The TIR-like domain of the Thoeris protein ThsB posed a problem of mixed chemistry. Acidic and basic side chains lay close together on its surface, among aromatic rings and exposed backbone, so a charge that suited one neighbor could repel the next.

Target sequence: MATTRHKVFVSFHEKDRKYRKLFAEGMGADVVDKSVGDGDIDPDLKVDTTRGKISDEFIADATVTVVLVGRCTWQRKHVDWEIGSSLRDTRRNSRCGMIGILLPTHADFGKPKFRESLVPPRLADNAGWDGSFAKIYDWPDPWNTGTVRRWIHAAFGRRDTIVPDNSRRQFGHNRSGSCGKGWTD

Starting minibinder, 68 residues: MSEEDLKWLSENEQRELRHELRRLERLRKNGPNGEYTEEDERRYEELKRIERAAGPKWLSDLFDVERP

Computed backbone of the complex, before any changes:
Amino acid sequence: MATTRHKVFVSFHEKDRKYRKLFAEGMGADVVDKSVGDGDIDPDLKVDTTRGKISDEFIADATVTVVLVGRCTWQRKHVDWEIGSSLRDTRRNSRCGMIGILLPTHADFGKPKFRESLVPPRLADNAGWDGSFAKIYDWPDPWNTGTVRRWIHAAFGRRDTIVPDNSRRQFGHNRSGSCGKGWTD
Amino acid sequence: MSEEDLKWLSENEQRELRHELRRLERLRKNGPNGEYTEEDERRYEELKRIERAAGPKWLSDLFDVERP
């Protein structure tokens, strides 16, 4: 039986745009052709307003968000904002399912475990154990669209059965310093 | 839960408790917002006792990458 296809929003660091392009080539029409860039959102808006605008204008009709996790992705404010919008559940904007995909450039790519401080903190709050809302996978090598579609379908199912943790304070600015240092609470 | 109970919990179960504690810490620090209850405070104190008993093992920051 073929896996049901879902519309997907992709969150990523600008440095990883080549992987975003490869992802879109592999997934085709499944991918929403939008991403939040610098200057797209007024930084002075309230958290809920920011999340509503991202849901309306960028996530659009996607039902699953895929976070491409490269070396420095954890530092990016707009990635945190996109995750926060994806986990939000309102009458106007339903919650998205979520997965993370470690890119080959990530320090923990190919390992059985990832270090939580090297992935976006809001993703880390929700991934990496049985029963977590989101799951973290390695970028497929070789690329396999069917595998990625199965991951996305499973995430779609979790959006209605598991309540994510969206309690973390939203990033106010990009983080800085060495990407390999990771974040601290 | 007692300190002795920790050695019977799987690594995965301990990670769930650790995430619950971190969530409660964030809510507790946010100050009055009406969402943090007396039951949350009791749970927080229970999890803090577990944290003290677990030591470095509880502080593991390694989480599962899913198999393909």

The binder initially met this surface with its second helix and its C-terminal segment. All structures and effects on binding described here were computed, not measured. Residues numbered above 100 belong to the target, and each candidate was made from the incumbent, the best design up to that point.

## Candidate 1: E66T

E66T was computed to be unfavorable. Glu66, in the binder's strand, had rested against target Lys135, Ile136 and Tyr137. Threonine kept the backbone hydrogen bond to Ile136 but packed only against Tyr137, suggesting that the shorter side chain covered too little surface in this pose.

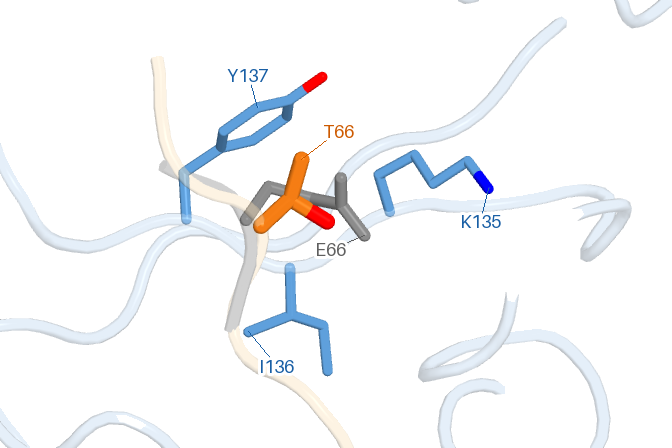
E66T beside target Lys135, Ile136 and Tyr137, with the old side chain gray, the new one orange and target residues blue. In every panel, a dashed line is a polar contact in that particular model; the text goes by what most predictions agree on, which may be fewer bonds.

## Candidate 2: N12E, R26V, R67H

Together, N12E, R26V and R67H were predicted to weaken binding greatly, and no reliable pose emerged. Valine could not replace the salt bridges from binder Arg26 to target Asp125 and Asp165, while Glu12 put an acid where asparagine had met Asp130. Either could have contributed.

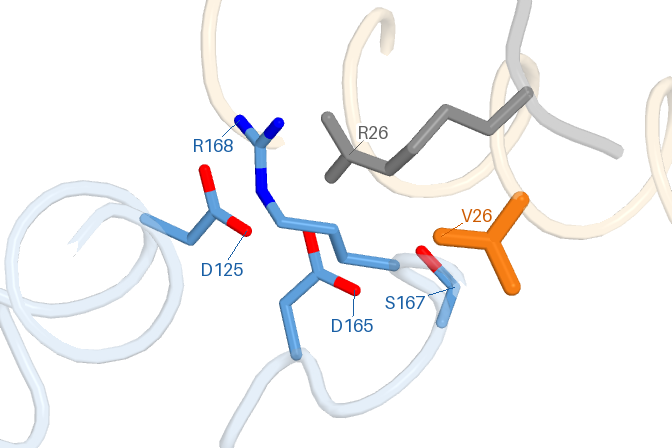
R26V laid onto the earlier pose, near target Asp125, Asp165, Ser167 and Arg168.

## Candidate 3: R18K, R26P, L27V, E66K

The combination of R18K, R26P, L27V and E66K was computed to be strongly unfavorable, leaving the binder's placement uncertain. Proline removed the charge of Arg26 and may have distorted the second helix, although its effect was not isolated.

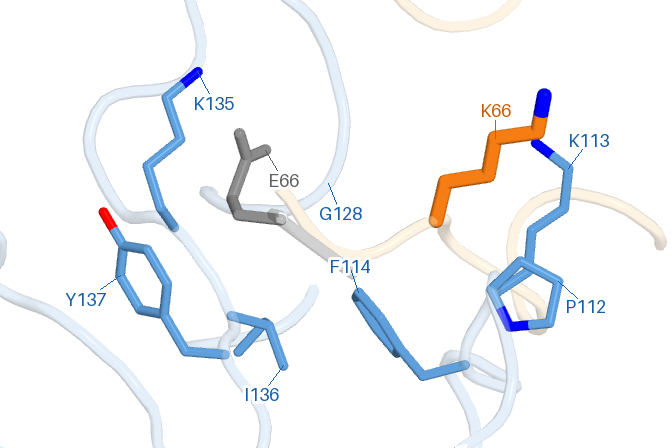
E66K laid onto the earlier pose, with target residues including Lys135, Ile136 and Tyr137.

## Candidate 4: E16K, D61E, F63D, D64A

E16K, D61E, F63D and D64A left predicted binding about the same and were not kept. Binder Lys16 still lay against target Trp129, but the pose shifted and the C-terminal segment lost backbone hydrogen bonds to Pro112, Phe114, Glu116 and Gly128. New hydrogen bonds from binder His19 to Asp165 and the Asp125 backbone may have compensated.

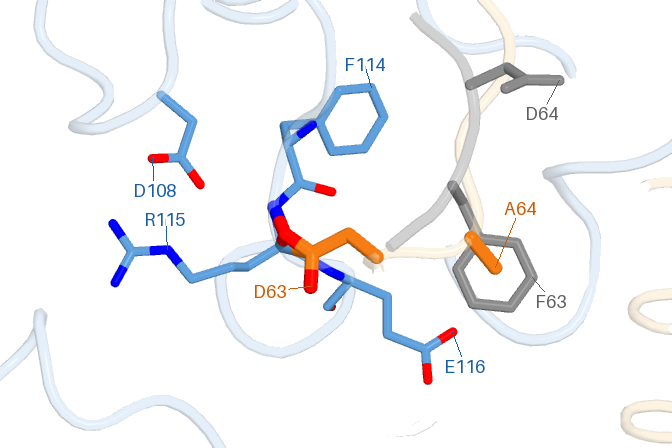
F63D and D64A near target Phe114, Arg115 and Glu116, with the old binder laid onto the new pose.

## Candidate 5: R22E

R22E alone was predicted to weaken binding sharply. Arg22, on the binder's second helix, had formed salt bridges with target Glu116 and Asp185. Reversing its charge probably turned attraction into repulsion, which nearby Arg168 did not offset, and the binder found no dependable pose.

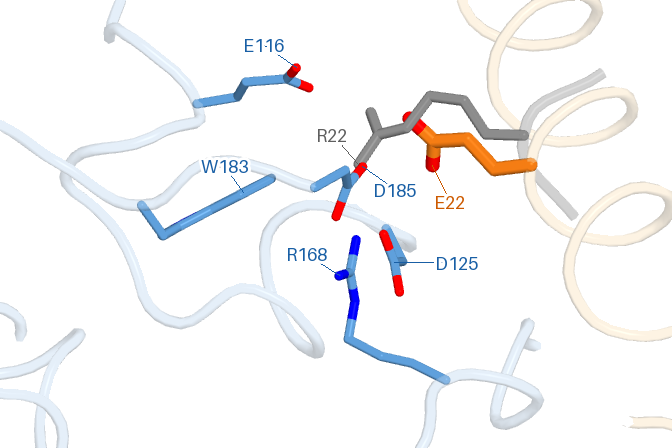
R22E laid onto the earlier pose, near target Glu116, Arg168 and Asp185.

## Candidate 6: N12S

N12S was computed to be favorable, and this candidate became the incumbent. On the second helix, Asn12 had touched target Trp129 and Asp130 and hydrogen-bonded to the latter's backbone. Serine kept that bond and added one to the Asp130 side chain, apparently a good partner for a small hydroxyl donor. Elsewhere, binder His19 gained hydrogen bonds to Asp165 and the Asp125 backbone, while Asp64 lost its bond to Gly128.

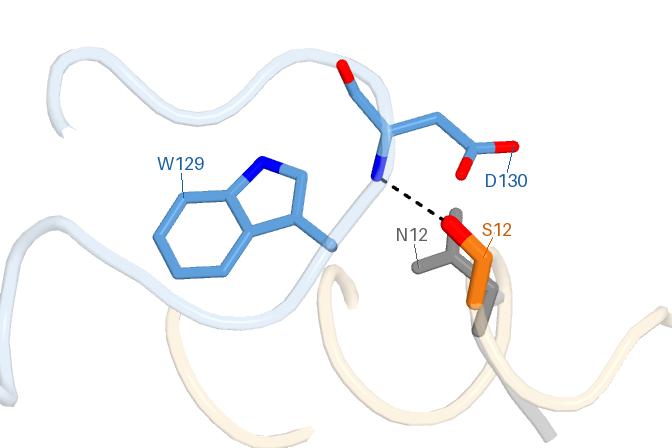
N12S beside target Trp129 and Asp130.

## Candidate 7: F63L, D64F, E66T, R67K

F63L, D64F, E66T and R67K were jointly predicted to strengthen binding, and all were carried forward. The binder's C-terminal segment slid into a new register: position 63 now paired its backbone with target Glu116, and Val65 took over the pairing with Phe114. Phe64 gave up the aspartate's salt bridge with Lys113 to lie against Lys113 and Arg115.

Whereas Arg67 had only grazed Tyr137, Lys67 settled among Lys111, Pro112 and Phe114, formed a salt bridge with Asp138, and hydrogen-bonded to the backbones of Asp108, Lys111 and Pro112. This plausibly anchored the new pose, though no substitution was isolated. Position 66 now scarcely met the target, which may explain why threonine was tolerated here.

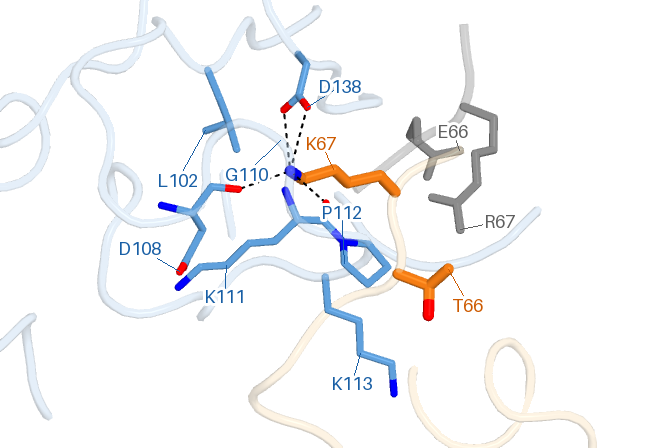
R67K and E66T near target Asp108, Lys111, Pro112 and Asp138, with the old binder laid onto the new pose.

## Candidate 8: R26S, F64Y, V65L, P68L

The set R26S, F64Y, V65L and P68L was computed to be highly unfavorable. Binder Tyr64 and Leu65 preserved their predecessors' contacts, and Leu68 gained a backbone hydrogen bond to target Ile136. Ser26, however, reached only the Ser167 backbone, making the lost salt bridges to Asp125 and Asp165 the likeliest cost.

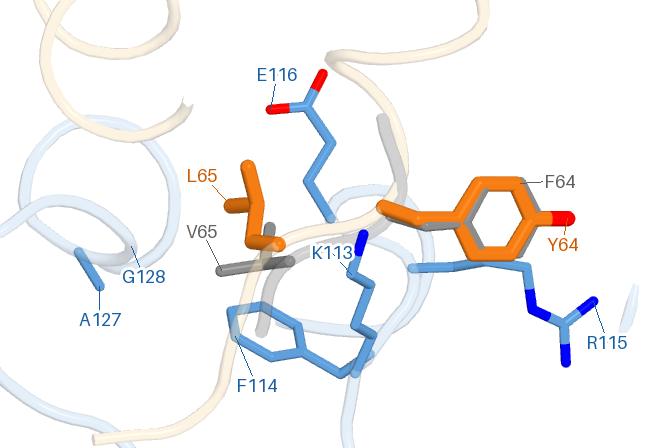
V65L and F64Y beside target Lys113, Phe114, Arg115, Glu116 and Gly128.

## Candidate 9: H19F, F64Y, K67G

With H19F, F64Y and K67G, binding was predicted to weaken markedly. Binder Phe19 lay against target Asp125 and Trp129 as histidine had, but Tyr64 lost Arg115, and Gly67 surrendered the lysine's entire network. The pose shifted and the backbone pairing of Leu63 and Val65 came apart, consistent with Lys67 having held the register.

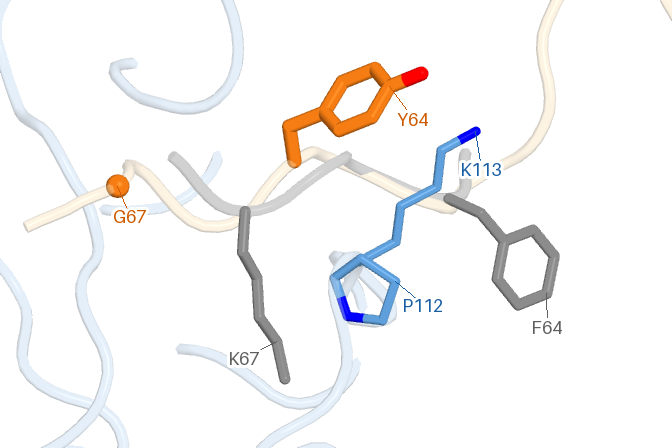
K67G and F64Y near target Pro112 and Lys113, with the old binder laid onto the new pose.

## Candidate 10: E11Y, R26H, L63N, T66W

E11Y, R26H, L63N and T66W were computed to be very unfavorable as a group. Binder Tyr11 lost the salt bridge to target Lys113, and His26 retained Ser167 and Arg168 but neither aspartate. Asn63 kept only its backbone bond to Glu116. Gains such as the packing of Trp66 against Pro112 and Lys113 apparently could not repay these losses.

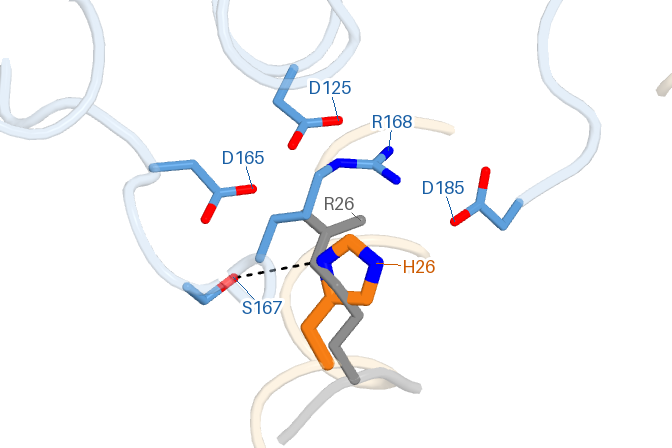
R26H beside target Asp125, Asp165, Ser167 and Arg168.

## Candidate 11: N30D

N30D was computed to be neutral, so the incumbent stood. Binder Asn30 had merely brushed target Arg169, and aspartate made no lasting contact despite its complementary charge.

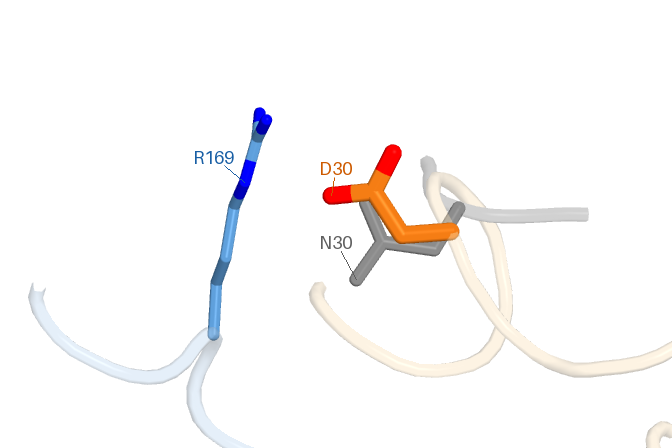
N30D near target Arg169.

## Candidate 12: R15Q, N30D, N33D

Combining R15Q, N30D and N33D was predicted to strengthen binding and produced a new incumbent. Binder Gln15 lay against target Gly128 as arginine had, Asp30 hardly reached Arg169, and loop position 33 still had no stable partner. Elsewhere, Ser12 regained packing against Asp130, and His19 hydrogen-bonded to the Ala124 backbone. Since N30D alone had been neutral, the other substitutions probably mattered, but their own contacts did not explain the gain.

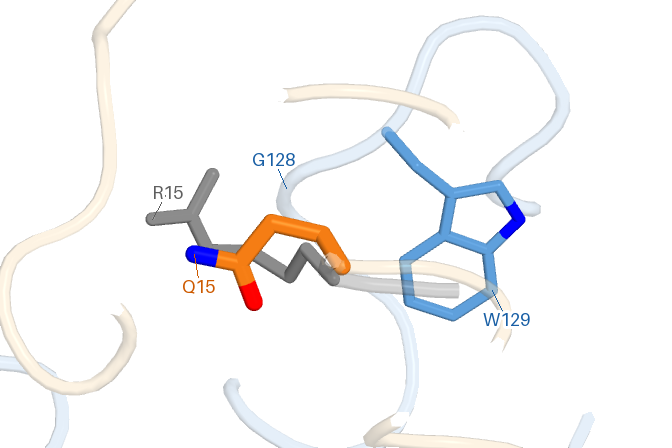
R15Q beside target Gly128 and Trp129.

## Candidate 13: R26K

R26K was computed to be strongly unfavorable. Lysine preserved the salt bridges to target Asp125 and Asp165 but lost the hydrogen bond to Ser167 and the packing against Arg168. Binder His19 also lost its bond to Ala124, and Leu63 its packing against Glu116. Charge alone thus seemed insufficient: arginine's flat guanidinium group can donate hydrogen bonds in several directions and stack against another arginine.

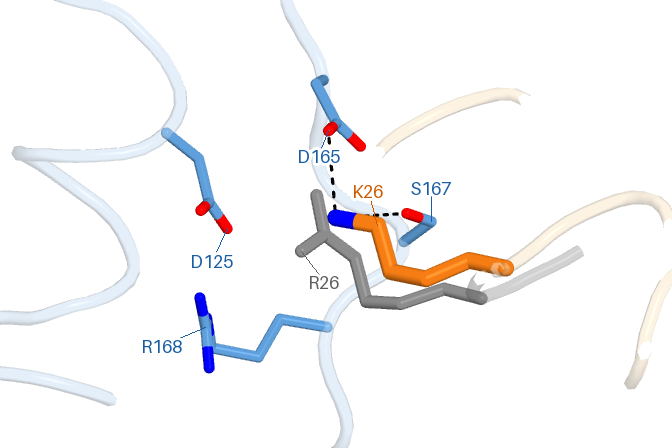
R26K among target Asp125, Asp165, Ser167 and Arg168.

## Candidate 14: K67E

For K67E, the prediction was much weaker binding, with no well-defined pose. The binder's lysine had engaged target Asp138 and the backbones of Asp108 and Lys111. A carboxylate would presumably repel that acid and could not donate hydrogen bonds to backbone carbonyls.

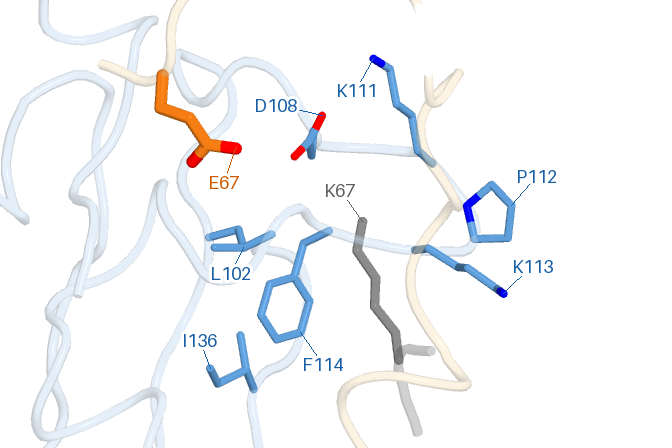
K67E laid onto the earlier pose, near target Asp108, Lys111, Pro112 and Phe114.

## Candidate 15: H19F, R22F, R23L, F64R

H19F, R22F, R23L and F64R together were predicted to weaken binding severely, and the binder could not be placed reliably. Its second helix lost polar groups that had faced target Glu116, Asp125, Asp165 and Asp185, while Arg64 brought positive charge to a position beside Lys113 and Arg115. Both mismatches may have counted.

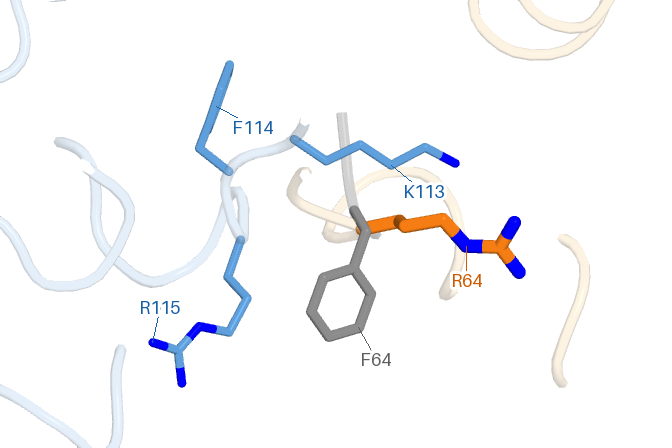
F64R laid onto the earlier pose, near target Lys113, Phe114 and Arg115.

## Candidate 16: R22K, D30S, V65I

The substitutions R22K, D30S and V65I were computed to be unfavorable. Binder Lys22 still bridged target Glu116 and Asp185, Ile65 still paired with Phe114, and Ser30 had no steady partner. The cost may have arisen along the helix, where Ser12 lost Trp129, Gln15 lost Gly128 and Arg18 lost its salt bridge to Glu116.

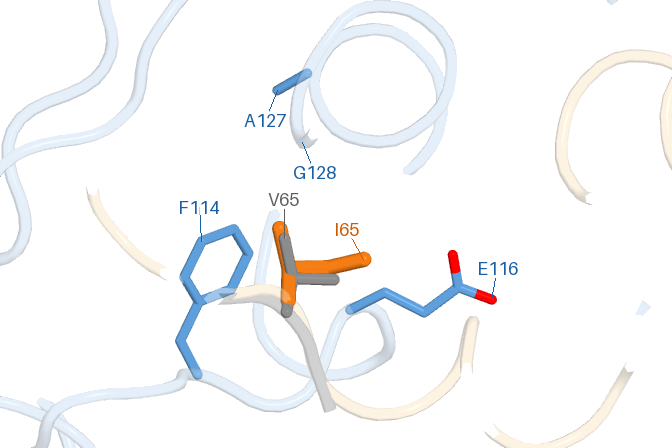
V65I beside target Phe114, Glu116, Ala127 and Gly128.

## Candidate 17: R18K

R18K made little difference to predicted binding and was not adopted. Lysine maintained the salt bridge to target Glu116, suggesting that either cation served here, although binder His19 lost its bond to Ala124.

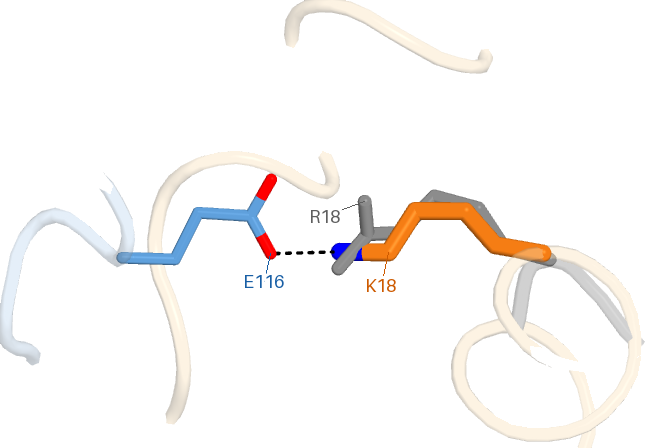
R18K beside target Glu116.

## What the site favored

Candidate 12 was the best overall and was predicted to bind far more strongly than the starting design. It carried N12S, R15Q, N30D, N33D, F63L, D64F, E66T and R67K.

Final sequence: MSEEDLKWLSESEQQELRHELRRLERLRKDGPDGEYTEEDERRYEELKRIERAAGPKWLSDLLFVTKP

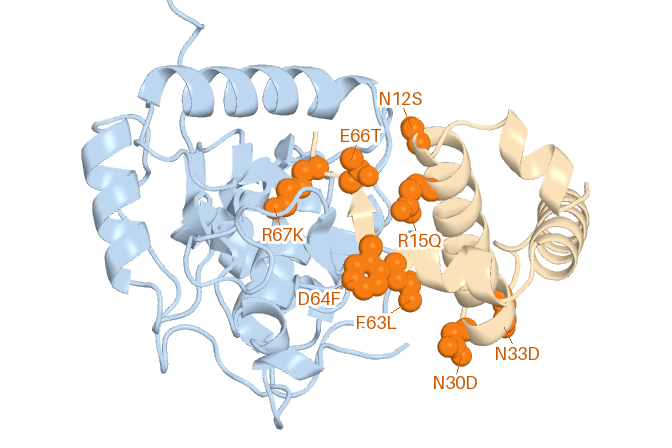
The final complex, with the target pale blue, the binder pale orange and side chains that differ from the start as orange spheres.

The predictions favored a binder helix that presented cations to the target's acidic loops: arginine specifically at 26, a positive charge at 22, with arginine the safer choice, and either arginine or lysine at 18. A small hydroxyl at 12 suited target Asp130. At the C-terminus, they favored backbone pairing through Leu63 and Val65, with Phe64 against target Lys113 and Arg115, and Lys67 reaching Asp138 and the nearby backbone. They argued against acids at 22 or 67 and against every replacement tried at 26, even when the charge was preserved or packing was added elsewhere.